# Side-chain changes at a nanobody interface with SpoVG

A phenylalanine set in a run of charged residues marked the binding site on the putative septation protein SpoVG from Thermoanaerobacter sp. Its strand, together with further strands, loops and a helix, formed the surface facing a 113-residue nanobody. All structures and binding effects described here were computed, not measured.

Target sequence: MEITDVRVRKLNEEGKMKAVVSVTFDNEFVVHDIKVIEGQNGLFIAMPSRKTPEGEFKDIAHPINSDTRNKLQSAILKEYEKAKEQEAAHKE

Starting nanobody: QVQLVESGGGLVQPGRSLRLSCAASGYTDGYAYEAWYRQAPGKQRELVASIHYDDSTHYADSVKGRFTISRDNGKNTVYLQMNSLKPEDTAVYYCNVGGYGYWGQGTQVTVSS

This is the structural model for those sequences.
């Protein structure tokens, strides 16, 4: 399963949620609403989730192993940094 | 690989306190959702407390005002402070991250006089 497109849909400068992204797999399947979150140890990704009436958050799509999660996170964070740099360059 | 290690359980008298810890390893960048569950003998596993990346929290009615969930993202550790413990709190306590079906062995909390 190949990551074939990563698009940064929204950039936020304030708060812990820094970006909203979409990822396309094999040019065939897209997952929307993946978030880039700033934690104390750096950036990580949060998959799209639903909140249950009991107050749980359950991912509606997620990687099932660490290699896939790391591959996905690396691709998203690379594109996030590029988008952030491009926005900064346009403001100058 | 994500590995979850719960600790801090024990045998305590009613009215006492315990603090549970959950250390996550193998994936250390953080989680959007972290939670504590418990399962008493013969009962279903139930949500006790949860915390979201925006610091919003949720508690089961039976523990509100007595239990507090917190985290230290610098150490990828989530905590459950349990005050005013009751015999009804006797259970195995499990932590969970990301809302997935990964469960450790848990930590036993026994509240008995």
């Amino acid at each position: 399963m190949e990551i074939t497109d990563v698009r940064v849909r929204k950039l936020n400068e304030e708060g812990k949620m820094k970006a909203v992204v979409s990822v396309t797999f094999d040019n065939e399947f897209v997952v929307h609403d993946i978030k880039v979150i700033e934690g104390q140890n750096g950036l990580f990704i949060a998959m799209p989730s639903r909140k249950t009436p009991e107050g749980e958050f359950k991912d509606i799509a997620h990687p099932i192993n660490s290699d896939t999660r790391n591959k996905l996170q690396s691709a998203i964070l690379k594109e996030y940094e590029k988008a952030k740099e491009q926005e900064a360059a346009h403001k100058e | 690989q994500v590995q979850l290690v719960e600790s801090g359980g024990g045998l305590v008298q009613p009215g006492r306190s315990l603090r549970l810890s959950c250390a996550a390893s193998g994936y250390t960048d953080g989680y959007a959702y972290e939670a504590w569950y418990r399962q008493a003998p013969g009962k279903q596993r139930e949500l006790v407390a949860s915390i979201h990346y925006d610091d919003s929290t949720h508690y089961a009615d039976s523990v509100k005002g007595r239990f507090t969930i917190s985290r230290d993202n610098g150490k990828n550790t989530v905590y459950l402070q349990m005050n005013s413990l009751k015999p009804e709190d006797t259970a195995v306590y499990y932590c969970n991250v990301g809302g997935y079906g990964y469960w450790g062995q848990g930590t036993q909390v026994t509240v008995s006089s």

Numbering runs sequentially along each chain and follows no antibody scheme. Initially, the binder's Tyr33 and His52 rested against that phenylalanine, target Phe57, while CDR1 reached the target's helix, CDR2 its Lys16, and CDR3 its Asp59 and His62. Each variant was made from the best design up to that point, called the parent.

## Ala32Phe + His58Gln + Gly98Phe

This variant was predicted to bind more weakly than the parent. In CDR2, His58 had hydrogen-bonded to the backbone of target Glu54. Ala32 in CDR1 had grazed target Phe44 and Ala46, and Gly98 in CDR3 target Asp59. The variant could not be placed reliably, so crowding by the new rings remained only a possibility.

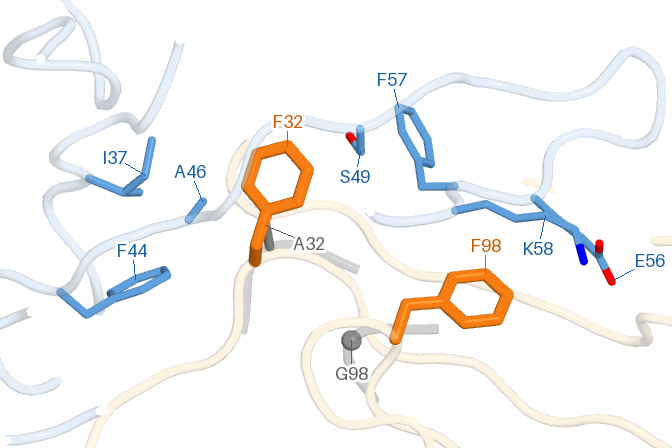
Ala32Phe and Gly98Phe near target Phe44, Ala46 and Phe57, with old side chains gray, new ones orange and target residues blue. The close-ups each come from a single predicted structure, whose polar contacts are dashed; a bond that most other predictions lack is treated as absent in the text.

## Tyr31Asn + Tyr53Phe + Asp55Tyr

If tested, this combination would be expected to fall behind the parent. Tyr31 in CDR1 had brushed target Phe44, while in CDR2 Tyr53 lay against target Ile37 and Asp55 formed a salt bridge with target Lys16. No dependable pose emerged. A neutral tyrosine cannot preserve that charge pairing, which may have contributed.

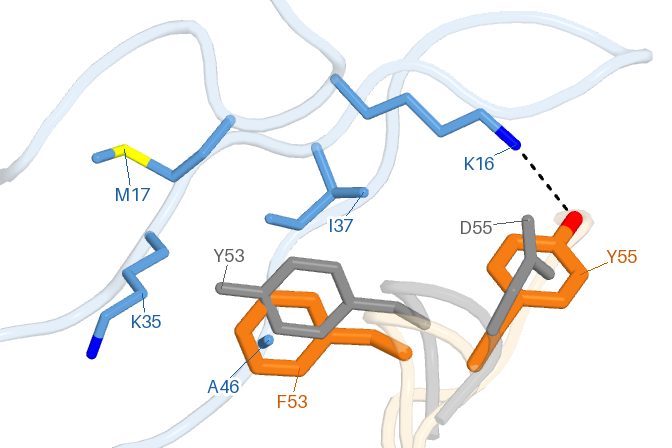
Tyr53Phe and Asp55Tyr beside target Lys16, Met17 and Ile37.

## Tyr27His + Tyr31Arg + Ser50Val

Predicted binding dropped with these changes. Tyr27 in CDR1 had hydrogen-bonded to target Gln73, and Ser50 in CDR2 to the backbone of target Gly55. Valine lacks the hydroxyl for the latter bond, and arginine put a charge where Tyr31 had skimmed target Phe44. The new binding geometry was uncertain, leaving the cause open.

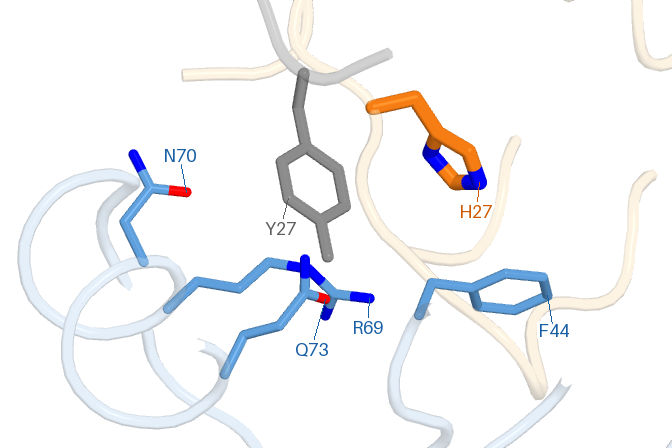
Tyr27His, overlaid on the parent's pose, with target Phe44, Arg69 and Gln73.

## Gly30Tyr + Tyr33His + His52Leu

The calculations classed this variant as affinity-lowering. Gly30 in CDR1 had lightly touched target Phe44 and Arg69, and the rings of Tyr33 and His52 had met target Phe57. Although no convincing complex was obtained, poorer aromatic packing or excess bulk at position 30 seemed plausible.

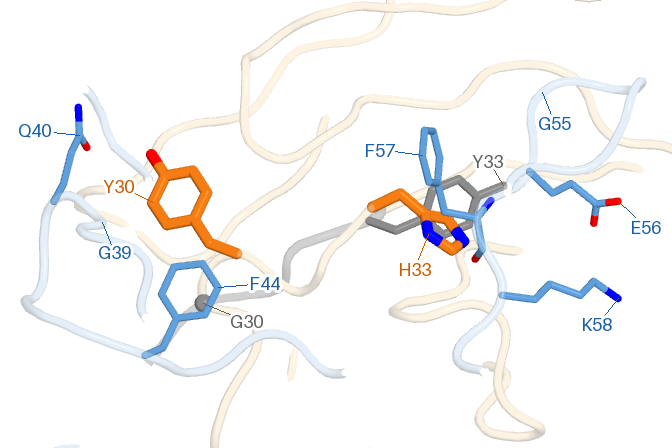
Gly30Tyr and Tyr33His, overlaid on the parent's pose, with target Phe44, Glu56 and Phe57.

## Gly30Ile + Tyr33Leu + Gly98His

Weaker binding than the parent's was expected of this variant. Leucine removed the ring that had lain against target Glu56 and Phe57, while larger residues replaced glycines close to target Phe44 and Asp59. Its placement was unresolved, and these effects could not be separated.

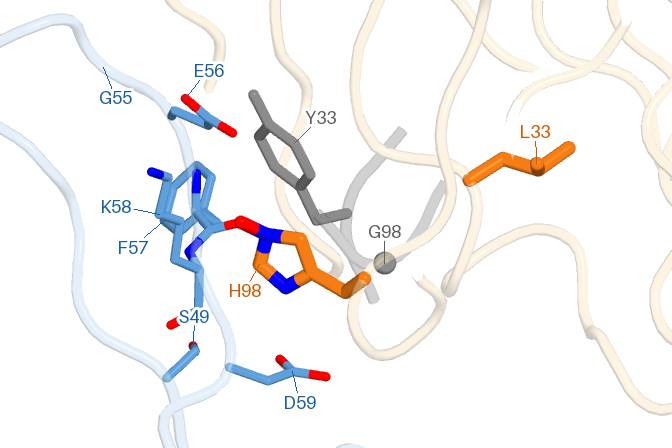
Gly98His and Tyr33Leu along target Glu56, Phe57, Lys58 and Asp59.

## Gly98Asn

In a test, Gly98Asn would be expected to come out ahead of the parent. Glycine had scarcely reached target Asp59, whereas asparagine packed against it and formed a backbone-to-backbone hydrogen bond. Because that bond needs no side-chain atom, the inference was that a compact, neutral residue, less flexible than glycine, settled CDR3 against the target strand. The change was carried forward.

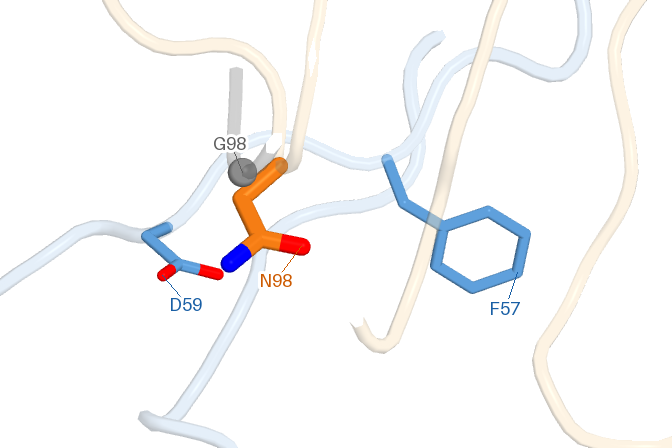
Gly98Asn beside target Phe57 and Asp59.

## Tyr31Leu

Modelled binding fell with Tyr31Leu. Both residues made only glancing contact with target Phe44, but the binder's framework residue Asn73 lost its packing against target Gln40. The local contacts did not explain the decline; an aromatic ring here may have helped to shape CDR1.

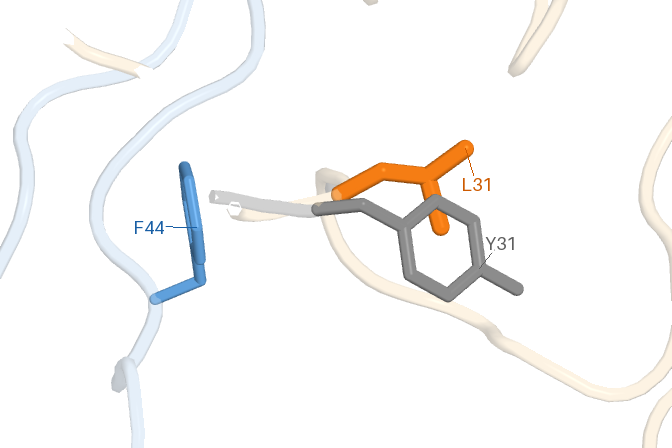
Tyr31Leu next to target Phe44.

## Asp54Thr + Tyr100Phe + Tyr102Ala

This set was computed to be affinity-lowering. Tyr100 in CDR3 had hydrogen-bonded to target Asp59 and packed against it and target His62. Asp54 had marginal contact with target Lys16, as did Tyr102 with target His62 and Ile64. None of the replacements held a steady contact, and binder Asn73 left target Gln40. Loss of the Tyr100 hydroxyl was a reasonable, though unisolated, explanation.

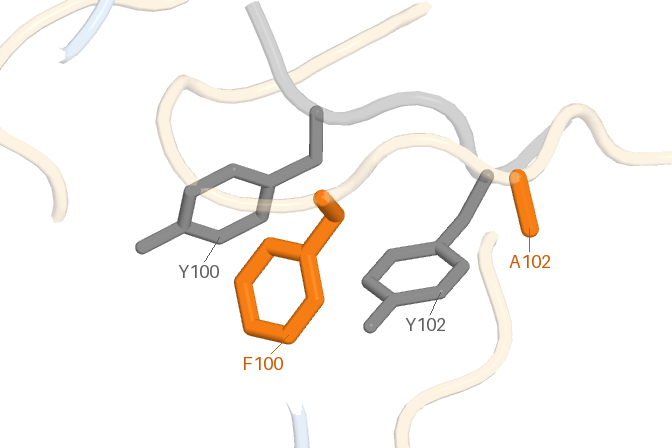
Tyr100Phe and Tyr102Ala, with the parent overlaid on the variant's pose and no target residue near enough to draw.

## Asp29Ile + His52Gly + His58Asn

This variant was predicted to bind far more weakly than the parent. Asp29 in CDR1 had packed against target Phe44, paired with target Arg69 and hydrogen-bonded to target Gln73. Isoleucine could supply neither polar interaction, glycine removed the ring facing target Phe57, and asparagine altered the partner of target Glu54. No trustworthy pose was available to apportion the loss.

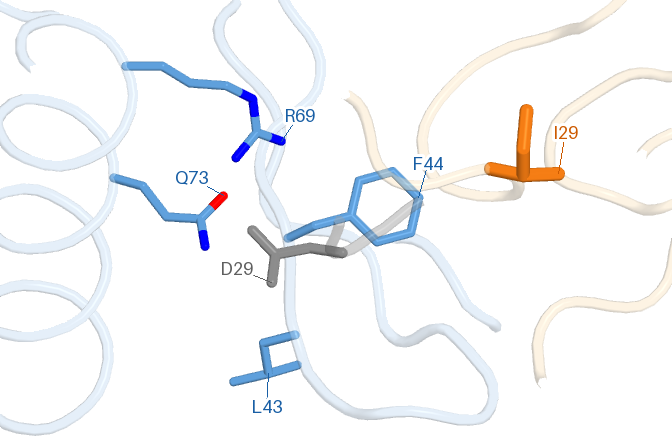
Asp29Ile, overlaid on the parent's pose, with target Phe44, Arg69 and Gln73.

## Tyr33Phe + Tyr53Phe + Asp55Thr

If assayed, this variant would be expected to trail far behind the parent. Tyr33 had rested on target Glu56 and Phe57, while Tyr53 packed against target Met17 and Ile37 and made a backbone hydrogen bond to target Lys16. Both rings were retained, yet the binder found no clear position. The missing hydroxyls or the loss of Asp55's salt bridge to target Lys16 could have been responsible.

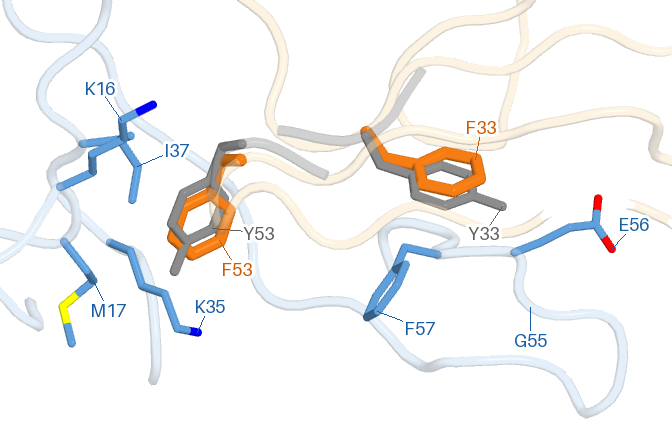
Tyr53Phe and Tyr33Phe with target Lys16, Met17, Ile37, Glu56 and Phe57.

## Tyr27Trp + Tyr100Gln + Gly101Asp

Predicted binding rose with these changes. Tyr27 had packed against target Arg69, and the broader tryptophan also covered target Ser66 on the same helix. Gln100 preserved the hydrogen bond to target Asp59 and the packing against it and target His62, suggesting that an amide could substitute for the phenol. Position 101 had no steady contact before or after. All three changes were kept, although none could be credited alone.

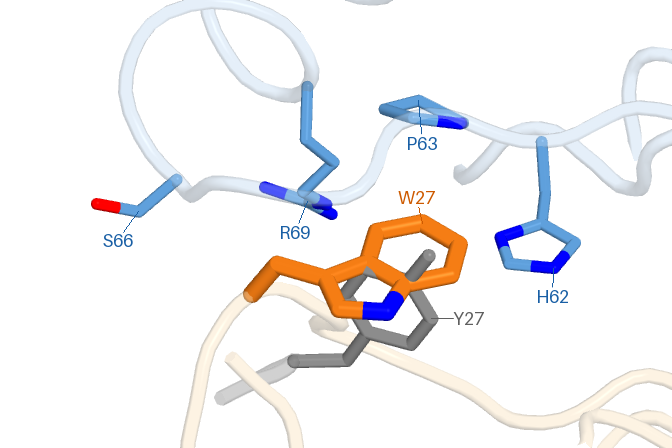
Tyr27Trp with target His62, Pro63, Ser66 and Arg69.

## Asp29Ser + Tyr33Phe + Tyr53Arg

The prediction marked this variant as strongly affinity-lowering. Serine gave up the charge paired with target Arg69, and phenylalanine removed a hydroxyl near target Phe57. Arginine replaced a ring lying against target Lys16, Met17 and Ile37. Repulsion from the lysine was conceivable, but there was no reliable complex in which to check it.

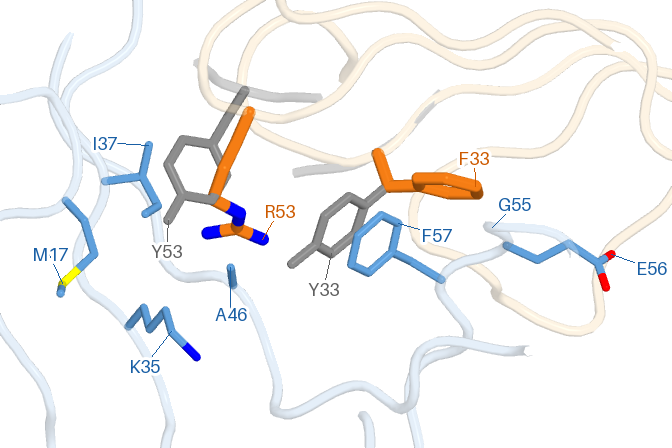
Tyr53Arg and Tyr33Phe, overlaid on the parent's pose, with target Met17, Lys35, Ile37 and Phe57.

## Gly26Leu + Asp29Gly + Tyr31Phe

Stronger binding than the parent's was expected of this variant. Gly29 surrendered the salt bridge to target Arg69 and the hydrogen bond to target Gln73 and, like Phe31, only grazed target Phe44. Position 26 still had no lasting contact. However, the backbone of binder Thr28 now hydrogen-bonded to both helix residues, and that of framework Gly74 to target Asn41. Glycine may have let CDR1 rearrange to use its main chain, though its role was not isolated. The whole set was carried forward.

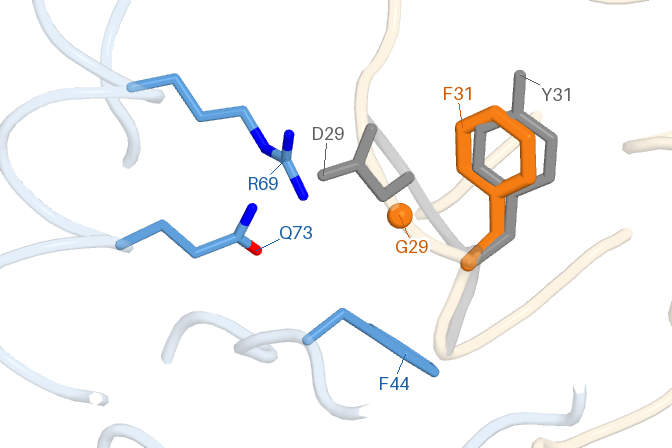
Asp29Gly and Tyr31Phe near target Phe44, Arg69 and Gln73.

## Gly29Ser + Gly30Lys + Tyr53Ser

On testing, this combination would be expected to finish far behind the parent. Both glycines had lain near target Phe44, and Gly30 also near target Arg69, an unfavorable neighbor for lysine. Serine was probably too small to replace Tyr53 across target Lys16, Met17 and Ile37. Without a settled pose, these explanations remained tentative.

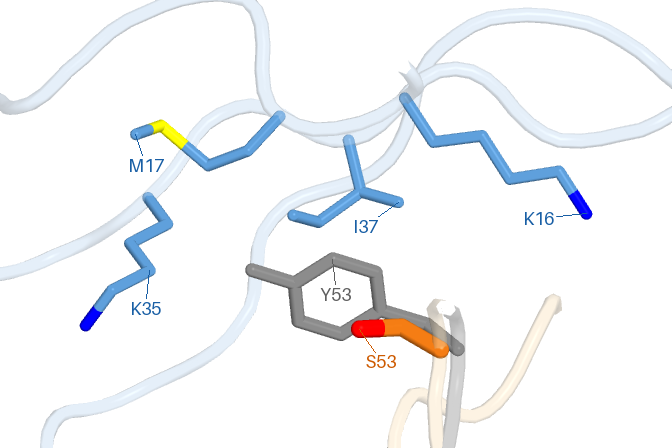
Tyr53Ser, overlaid on the parent's pose, with target Lys16, Met17, Lys35 and Ile37.

## Trp27Tyr + Asn98Asp + Gly99Tyr

Computed binding dropped sharply with this set. Asp98 lost the backbone bond to target Asp59, binder Thr28 lost its bonds to the helix, and binder Tyr53 parted from target Met17. Tyr27 packed against target Ser66 and Arg69, and Tyr99 against target His62, but neither these nor gains elsewhere compensated. Placing a carboxylate near target Asp59 may have displaced CDR3.

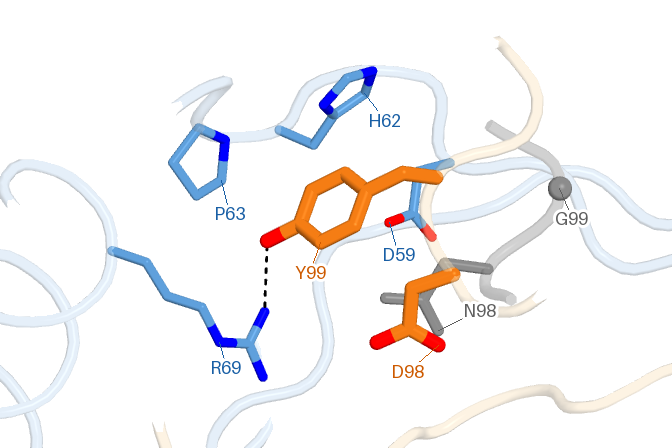
Gly99Tyr and Asn98Asp near target Asp59, His62 and Arg69, with the parent overlaid on the variant's pose.

## Asn98Glu

Asn98Glu was computed to be strongly affinity-lowering. The backbone bond to target Asp59 gave way to a close approach of like charges, and binder Gln100 also lost its hold on that aspartate. Binder Tyr33 exchanged packing against target Glu56 for hydrogen bonds to the backbone of target Phe57 and Lys58. This single change pointed to charge repulsion, consistent with the Asp98 variant.

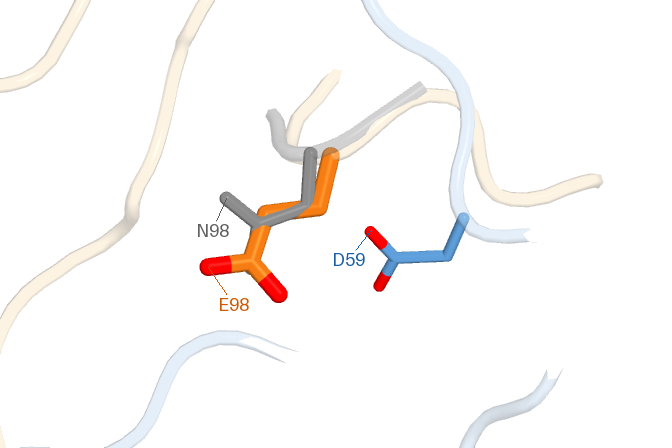
Asn98Glu beside target Asp59.

## Trp27His

The Trp27His variant was predicted to bind less tightly than the parent. Tryptophan had lain against target Arg69, whereas histidine kept no stable contact. The backbone bonds from binder Thr28 and Gly74 to the target also disappeared, suggesting that the large ring helped to hold the surrounding interface in place.

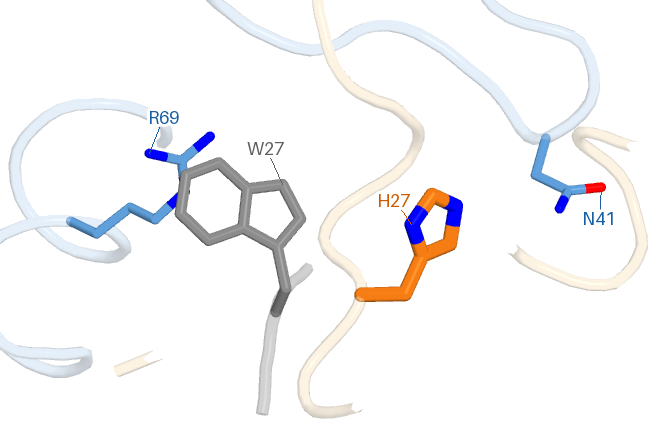
Trp27His with target Asn41 and Arg69.

## His52Met + Tyr53Lys + Asp55Glu

If tested, this variant would be expected to rank far below the parent. Methionine removed the ring against target Phe57, lysine brought positive charge to a position facing target Lys16, and glutamate lengthened that target residue's salt-bridge partner. Any of these might have disturbed CDR2, but the bound arrangement could not be established.

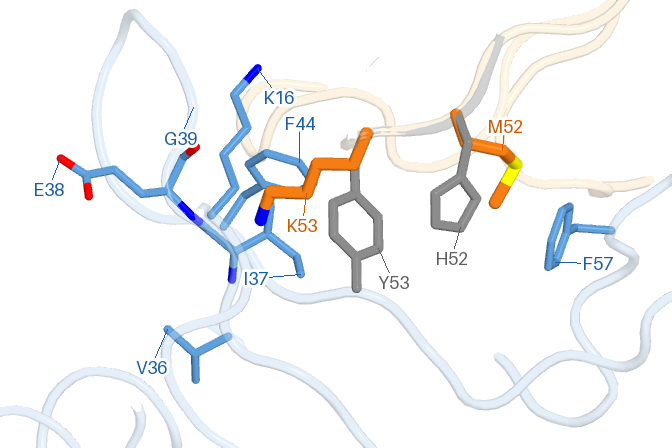
His52Met and Tyr53Lys, overlaid on the parent's pose, with target Lys16, Ile37, Phe44 and Phe57.

## Gly26Leu + Tyr27Trp + Asp29Gly + Tyr31Phe + Gly98Asn + Tyr100Gln + Gly101Asp

The best design overall combined these changes. It was predicted to bind far better than the starting nanobody, and its interface was modelled with confidence.

Final nanobody: QVQLVESGGGLVQPGRSLRLSCAASLWTGGFAYEAWYRQAPGKQRELVASIHYDDSTHYADSVKGRFTISRDNGKNTVYLQMNSLKPEDTAVYYCNVNGQDYWGQGTQVTVSS

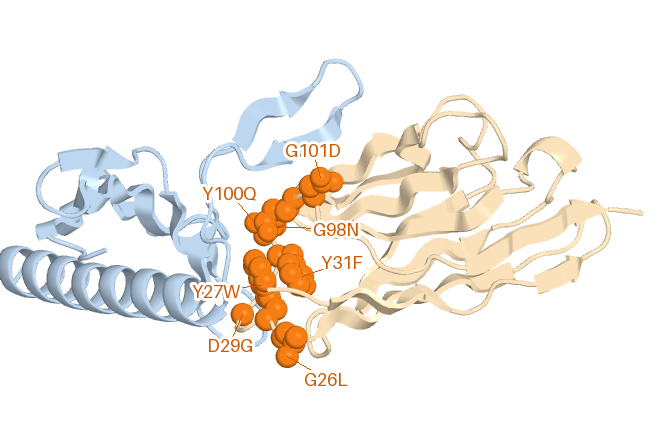
The whole final complex, with the target pale blue, the binder pale orange and side chains that differ from the start as orange spheres.

At target Asp59 and His62, the predictions favored neutral, polar CDR3 residues: asparagine at binder position 98 for backbone pairing, and a hydrogen-bond donor such as glutamine at 100. At the target's helix they favored a large aromatic residue at binder position 27, against target Arg69, with a CDR1 conformation that presented the Thr28 backbone. Glycines at 29 and 30 and a ring at 31 accompanied that arrangement.

The favored design also retained Tyr33 and His52 against target Phe57, framework Tyr37 and Leu47 against target Glu56, Tyr53 across target Lys16, Met17 and Ile37, and Asp55 paired with target Lys16. Support for these was less direct, since the framework was never varied and the others changed only in groups. The clearest things to avoid were negative charge at binder position 98, histidine at 27 and leucine at 31. Every combination that replaced binder Gly30, Tyr33, His52, Tyr53, Asp55 or His58 also lowered predicted binding.